Scientist: The target is anti-sigma F factor antagonist: MQIDFEMTDEILIASLNGELDHHTGAVIREEIDKTIDAFHSRHLIFNFEKVSFMDSSGIGVIMGRYNKITQLGGKLLITGCNEYIDRILDMSGIYTIAVRMTTLEEAIEKMKTETSEEEVEGSDR

The starting antibody Fv, numbered sequentially along each chain, is: VH: EVQLLESGGGLVQPGGSLRLSCAASGFTFSKHAMSWVRQAPGKGLELVSDISTSKSGSATYYSDSVKDRFTISRDDSKNTLYLQMNSLRAEDTAVYYCTVPKELHLGYWGQGTLVTVSS VL: DIQLTQSPSSLSASVGDRVTITCRASQSLSVDGVNFLHWYQQKPGKAPKLLIYRGSILQSGVPSRFSGSGSGTDFTLTISSLQPEDFATYYCQHTYETPSTFGGGTKVEIK

Folding the sequences together gives this model.
Amino acid sequence: MQIDFEMTDEILIASLNGELDHHTGAVIREEIDKTIDAFHSRHLIFNFEKVSFMDSSGIGVIMGRYNKITQLGGKLLITGCNEYIDRILDMSGIYTIAVRMTTLEEAIEKMKTETSEEEVEGSDR
Amino acid sequence: EVQLLESGGGLVQPGGSLRLSCAASGFTFSKHAMSWVRQAPGKGLELVSDISTSKSGSATYYSDSVKDRFTISRDDSKNTLYLQMNSLRAEDTAVYYCTVPKELHLGYWGQGTLVTVSS
Amino acid sequence: DIQLTQSPSSLSASVGDRVTITCRASQSLSVDGVNFLHWYQQKPGKAPKLLIYRGSILQSGVPSRFSGSGSGTDFTLTISSLQPEDFATYYCQHTYETPSTFGGGTKVEIK
């Protein structure tokens, strides 16, 4: 499992490659949390385009990051899931807390739009 | 408030068929996976079937005990979940609950509809 | 499939008693501090009602005398001071993988 990180406008993009299971989940959690802390990112996008397999350990990683991001006042988006992973996340109810997007480009655009709207609302103070 | 109302239960002979319905309100039905859970009299709870959202292809799961005899479906325009039960057996006698998965648990339950399969 | 074993299968208790119910899983239900185990209460003729989710989080509207603890394979539901309305059957459920399964239940009866 490899993770590629990209940062833009308080949005951390974690692009995962490989299998997300209990062998890889702990390392992935640690790397994402360190990166969120180091760059003070507020929002997180999981890019699953190159994730071939995921088990319940992957759901745990997602849920743990959701809790962390929510405490920072941010949002969690998930994109690029294959049919198998998408079904798991849907049936488990993860999509009731994390926003499902079809492509990484759509997810980035949605987050930039929402971030801009929040900044405008906050500046009305 | 979330409401789930099951209907279509009743008495049926072995080998017969029934169609259960679950009318949903108080939430955006099309954004939620849905489940059927049953409970035989005096027994515990058993997952019967799941169906994903249409955005996820309306994928289905069936327990081994009902596979090939039961069909789950949904109609998002009517906010209704269905369970078509064919080739019913005495062991299918149970209260059938409509449920909604949420945040890794079954957050909402209907009141159930009784299906009795006997001669 | 993951097996859930509840203990005891039934118990008799008096109002005011402390009640402890256990649920043991055939494999760990914990990942990264997230517990994929939930507790439900069911009264006769009624649908199950969520009490505790993800091992220890109290559902809104549930009295604080209910608590959940544990991780890994061993989880506990505790009622600190049993009330008349708490006489019911209690179920644990895992959502760690498909299929989700339930424990066999623990019936709490008046002594």

Colleague: All structures and binding effects here are predictions, not measurements.

Scientist: Could heavy-chain S56L strengthen binding?

Colleague: No, it is predicted to weaken it. This CDR-H2 mutation trades a hydroxyl for hydrophobic bulk, but neither version is placed reliably on the target, so contacts offer no explanation. The starting sequence remains the working design.

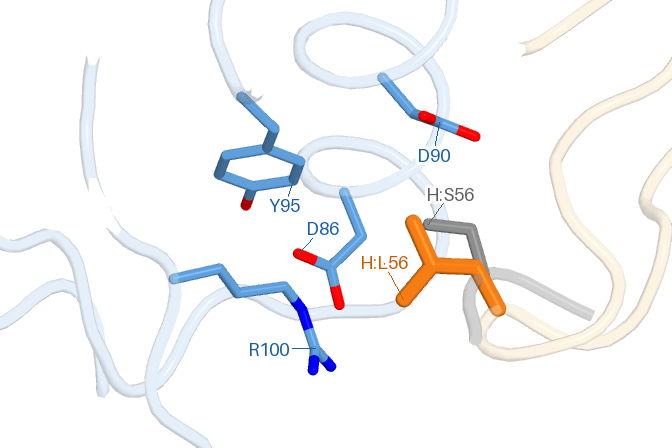
Heavy-chain S56L, with the old side chain gray, the new one orange, and target D86, D90, Y95 and R100 blue. These views use one predicted model apiece and draw its polar contacts as dashes; the text goes by what most predictions agree on, which may be fewer bonds.

Scientist: Does heavy-chain T53R/L104R raise, lower or preserve binding?

Colleague: It lowers predicted binding. With arginines in CDR-H2 and CDR-H3, the pose is still uncertain, and their effects cannot be separated.

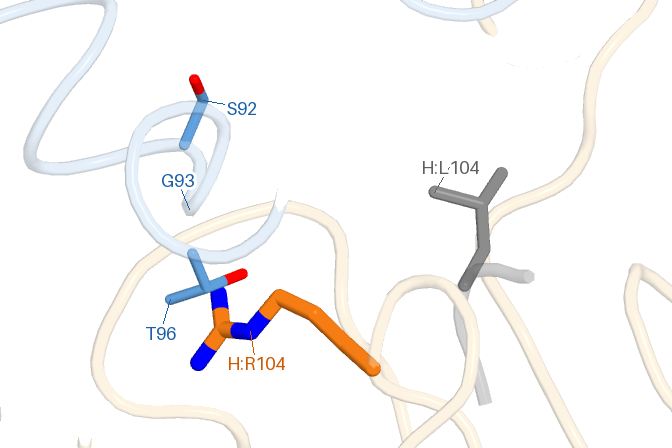
Heavy-chain L104R with target S92, G93 and T96, the old binder overlaid on the new pose.

Scientist: Briefly, what does heavy-chain D50F with light-chain D32E do to binding?

Colleague: It impairs modelled binding. CDR-H2 exchanges an acid for an aromatic ring and a CDR-L1 acid lengthens, but no dependable pose shows why that hurts.

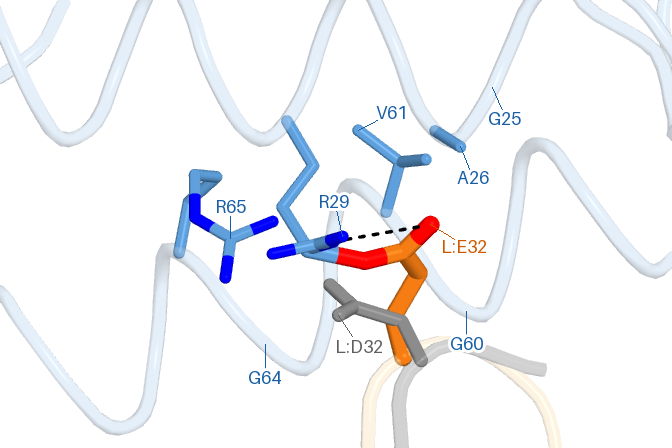
Light-chain D32E with target residues including R29, V61 and R65.

Scientist: After heavy-chain T53V, does the antibody bind more or less tightly?

Colleague: Less tightly, the prediction suggests. Valine keeps this CDR-H2 threonine's shape without its hydroxyl, so that group may matter, though the placement remains unresolved.

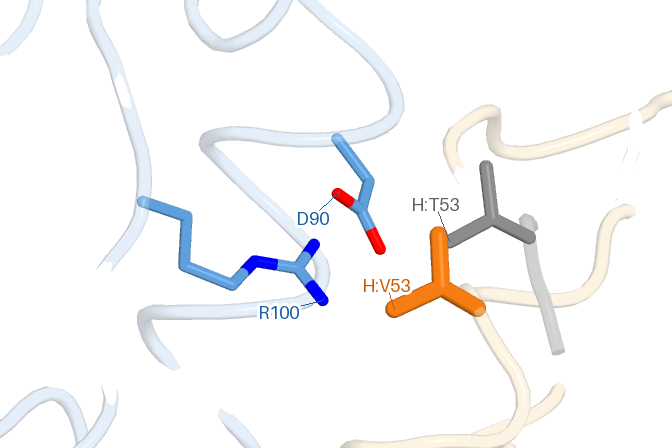
Heavy-chain T53V with target D90 and R100.

Scientist: Does heavy-chain D50Q with light-chain E97Q damage binding?

Colleague: It doesn't; predicted binding improves greatly, and a credible pose appears. Heavy-chain Q50 in CDR-H2 grazes target M91, while light-chain Q97 in CDR-L3 brushes target S56. Removing negative charges may make these uncharged surfaces easier to bury, though neither mutation can be credited alone. Both enter the working design.

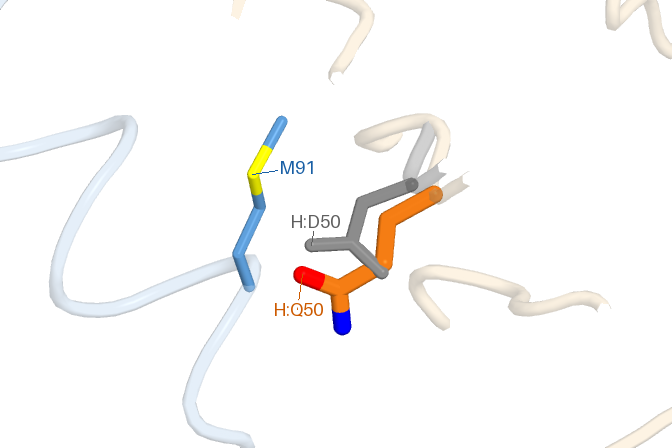
Heavy-chain D50Q with target M91.

Scientist: Could adding heavy-chain A59K boost affinity?

Colleague: No, computed affinity falls. The CDR-H2 alanine rests against target R87, and lysine keeps that contact while adding a salt bridge to target E83. A positive charge beside the arginine may cost more than the bridge returns. Alanine stays.

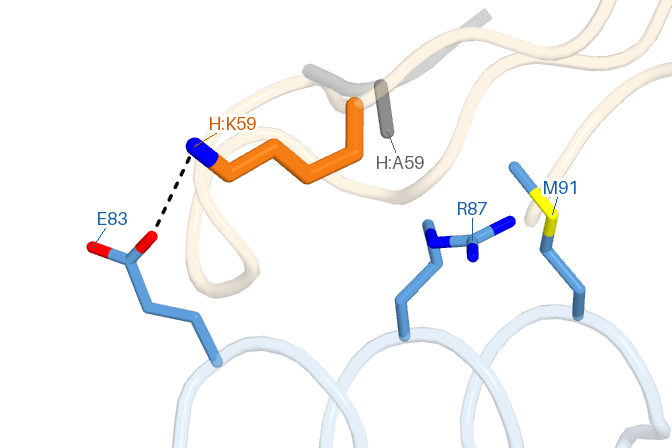
Heavy-chain A59K with target E83, R87 and M91.

Scientist: Is binding raised, lowered or preserved by heavy-chain S56T/E103G?

Colleague: Raised, in the prediction, so both join the working design. In CDR-H2, serine hydrogen-bonds to target D86, D90 and R100; threonine keeps only the D90 bond but lies against D86 and R87 as well as D90. In CDR-H3, glycine gives up glutamate's contact with target I97, keeps the backbone bond to G93 and adds one to T96.

Nearby, heavy-chain H32 and A33 gain contacts with target T96 and M91, respectively. Target R100 loses its hydrogen bond with heavy-chain T53 and its like-charge contact with heavy-chain K55. Closer packing and less repulsion may explain the pair's gain.

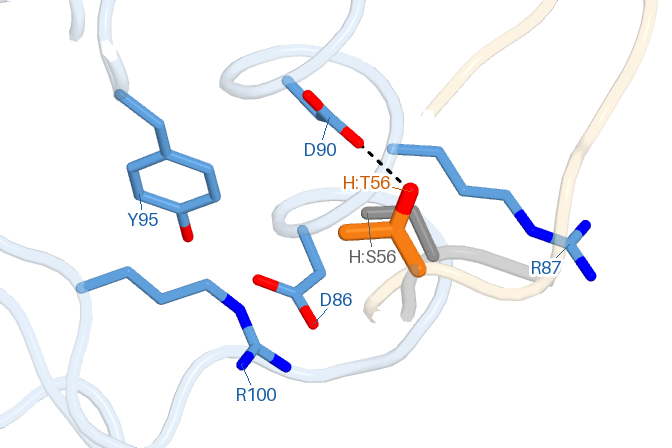
Heavy-chain S56T with target D86, R87, D90, Y95 and R100.

Scientist: In brief, how does heavy-chain S52R with light-chain V34L affect binding?

Colleague: It sharply impairs predicted binding, and the pose becomes unreliable. In the working design, heavy-chain S52 fits against target D90 and M91, and light-chain V34 against target G60 and M63. Either site may lack room for a larger residue.

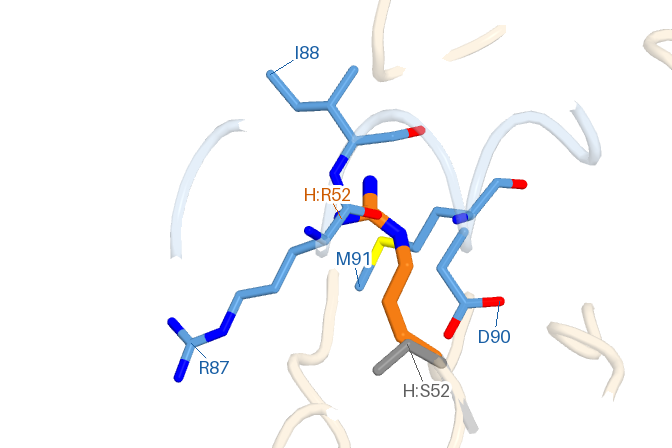
Heavy-chain S52R overlaid on the earlier design's pose, with target R87, I88, D90 and M91.

Scientist: With heavy-chain L104R and light-chain Y96Q, is binding tighter or looser?

Colleague: Much looser, as modelled, with no trustworthy placement. Heavy-chain L104 normally nestles against target I59, M63 and I94 and shares a backbone hydrogen bond with S92. Light-chain Y96 touches target S56 and makes a backbone hydrogen bond there. Charge in the leucine's hydrophobic patch is plausibly costly, but losing the tyrosine could contribute.

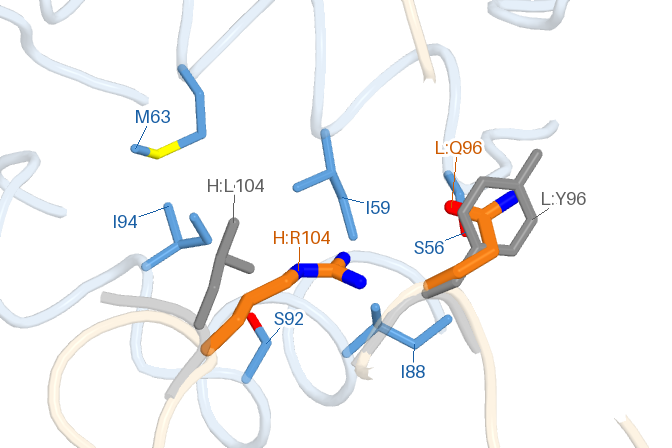
Heavy-chain L104R and light-chain Y96Q overlaid on the earlier design's pose, with target residues including S56, I59, M63 and I94.

Scientist: Does heavy-chain T53K harm binding?

Colleague: It does; predicted binding suffers badly. Threonine sits against target D90 and hydrogen-bonds to it through both backbone and side chain, whereas lysine leaves no convincing pose. Opposite charge apparently cannot replace that short, precise fit.

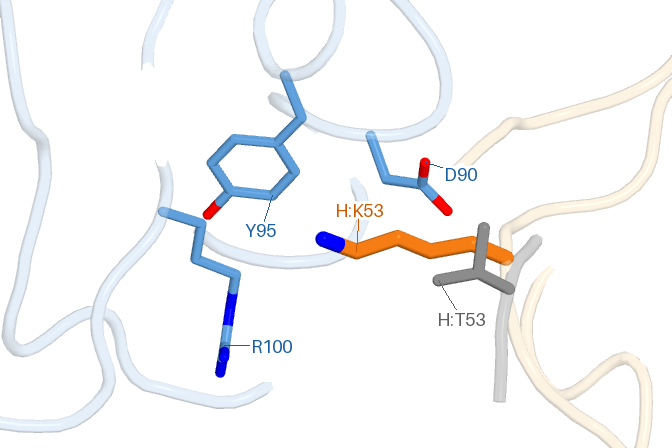
Heavy-chain T53K with target D90, Y95 and R100.

Scientist: Could heavy-chain K31R improve binding?

Colleague: No, binding is expected to stay about level. Neither residue at this CDR-H1 position makes a lasting target contact, and the working design keeps lysine.

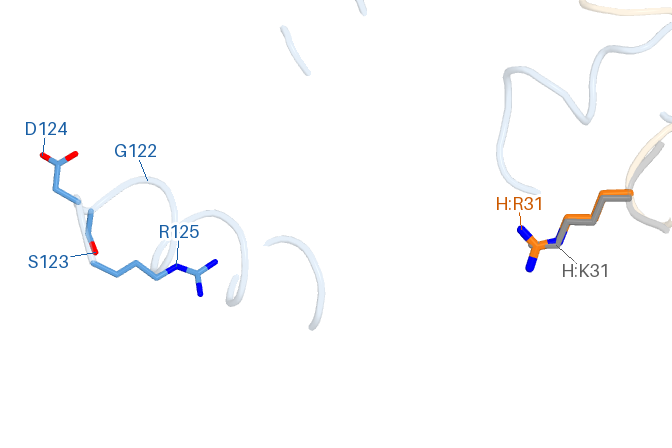
Heavy-chain K31R with target G122, S123, D124 and R125.

Scientist: Does heavy-chain T56L/G103I raise, lower or preserve affinity?

Colleague: It lowers computed affinity greatly, leaving the pose uncertain. Leucine lacks the hydroxyl that heavy-chain T56 offers target D90. Isoleucine may crowd the loop where heavy-chain G103 makes backbone bonds to target G93 and T96. Either or both could be responsible.

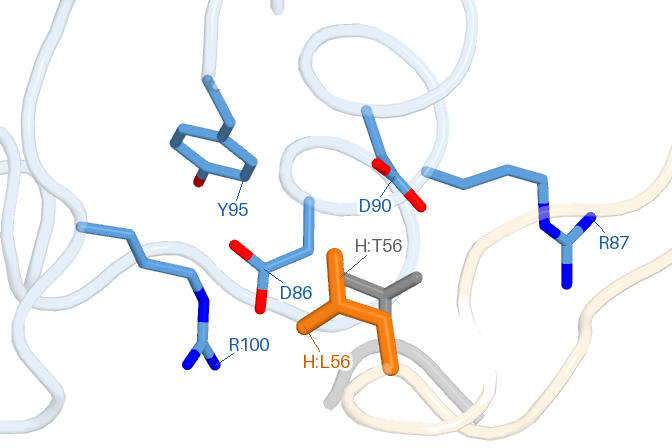
Heavy-chain T56L with target D86, R87, D90, Y95 and R100.

Scientist: Briefly, heavy-chain T56F and binding?

Colleague: It impairs predicted binding. The ring touches target D86, D90, Y95 and R100, but loses threonine's contact with R87 and hydrogen bond to D90. Heavy-chain S52 also leaves target D90, and heavy-chain K55 again approaches positively charged target R100. The ring's reach seems not to repay those costs.

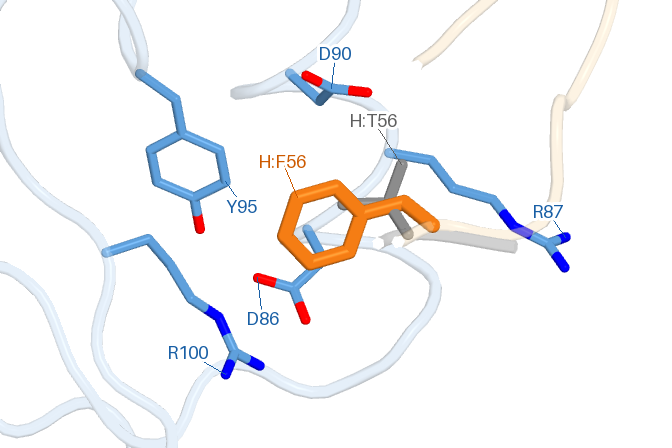
Heavy-chain T56F with target D86, R87, D90, Y95 and R100.

Scientist: After heavy-chain H32R, does the antibody hold more or less firmly?

Colleague: Less firmly, by prediction. Both CDR-H1 residues contact target T96, but with arginine, heavy-chain A33 leaves target M91 and heavy-chain L104 loses its backbone bond to target S92. The longer side chain may displace its neighbours.

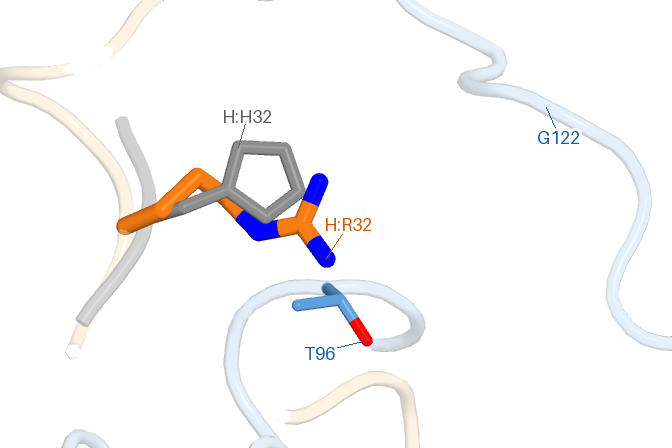
Heavy-chain H32R with target T96 and G122.

Scientist: Does heavy-chain L104Y with light-chain Y96L damage binding?

Colleague: It does; modelled binding suffers severely. Heavy-chain Y104 touches target I59, S92 and I94, but loses leucine's M63 contact and S92 backbone bond. Light-chain L96 still meets target S56, without the backbone bond. Light-chain F36 gains contact with target M63, apparently too little to offset the combined losses.

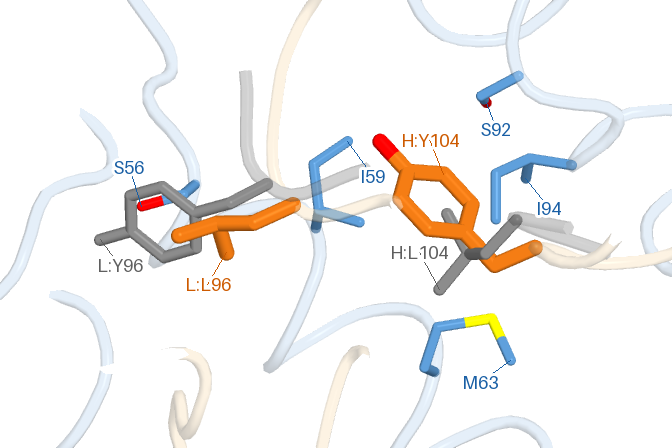
Heavy-chain L104Y and light-chain Y96L with target S56, I59, M63, S92 and I94.

Scientist: Could heavy-chain P101I boost binding?

Colleague: Yes, it is predicted to, and it joins the working design. Both CDR-H3 residues only skim target M91, S92, G93 and T96. Heavy-chain L104 gains packing against target S92, while heavy-chain G103 loses its backbone bond to target G93. Removing proline may let the loop settle differently, but the contacts do not clearly explain the gain.

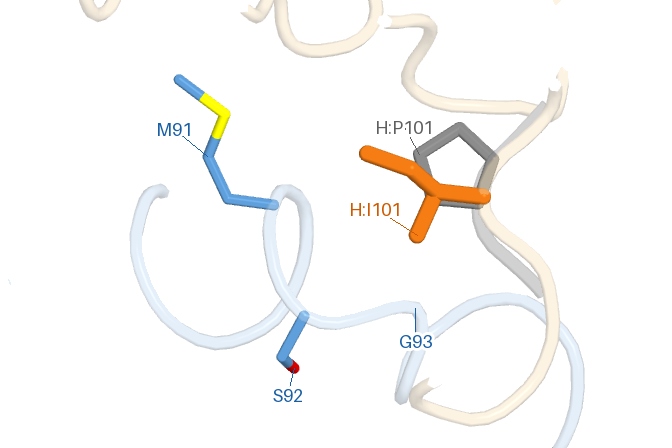
Heavy-chain P101I with target M91, S92 and G93.

Scientist: Which design is best overall?

Colleague: The one carrying heavy-chain D50Q/S56T/P101I/E103G and light-chain E97Q. It is predicted to bind far better than the start, with moderate confidence in its interface. Its sequence is: VH: EVQLLESGGGLVQPGGSLRLSCAASGFTFSKHAMSWVRQAPGKGLELVSQISTSKTGSATYYSDSVKDRFTISRDDSKNTLYLQMNSLRAEDTAVYYCTVIKGLHLGYWGQGTLVTVSS VL: DIQLTQSPSSLSASVGDRVTITCRASQSLSVDGVNFLHWYQQKPGKAPKLLIYRGSILQSGVPSRFSGSGSGTDFTLTISSLQPEDFATYYCQHTYQTPSTFGGGTKVEIK

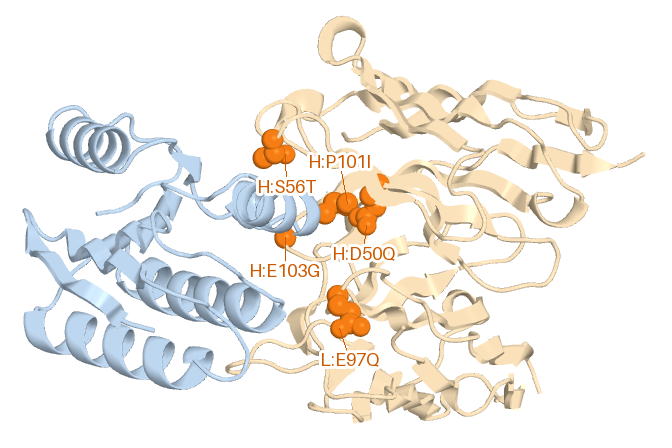
The whole final complex, with the target pale blue, the binder pale orange and side chains that differ from the start as orange spheres.

Scientist: What does this target want from a binder?

Colleague: The predictions favor small hydroxyl-bearing residues around target D90, supplied by heavy-chain S52, T53 and T56. They favor uncharged neighbours for target M91, such as heavy-chain A33 and Q50, and small heavy-chain A59 beside target R87. Aliphatic heavy-chain L104 covers target I59, M63 and I94 from a loop containing I101, while heavy-chain H32 and the G103 backbone engage target T96.

Light-chain V31, V34, F36 and R54 cover the target helix around G60 and M63. Light-chain Y96 meets target S56, and acidic light-chain D32 forms salt bridges with target R29 and R65, though no variant isolates these light-chain contributions.

The predictions argue against bulky or positively charged replacements in CDR-H2, even when they add a salt bridge. More tentatively, since the evidence comes from paired mutations, they disfavor acids at heavy-chain 50 and 103 and light-chain 97, and arginine or tyrosine at heavy-chain 104.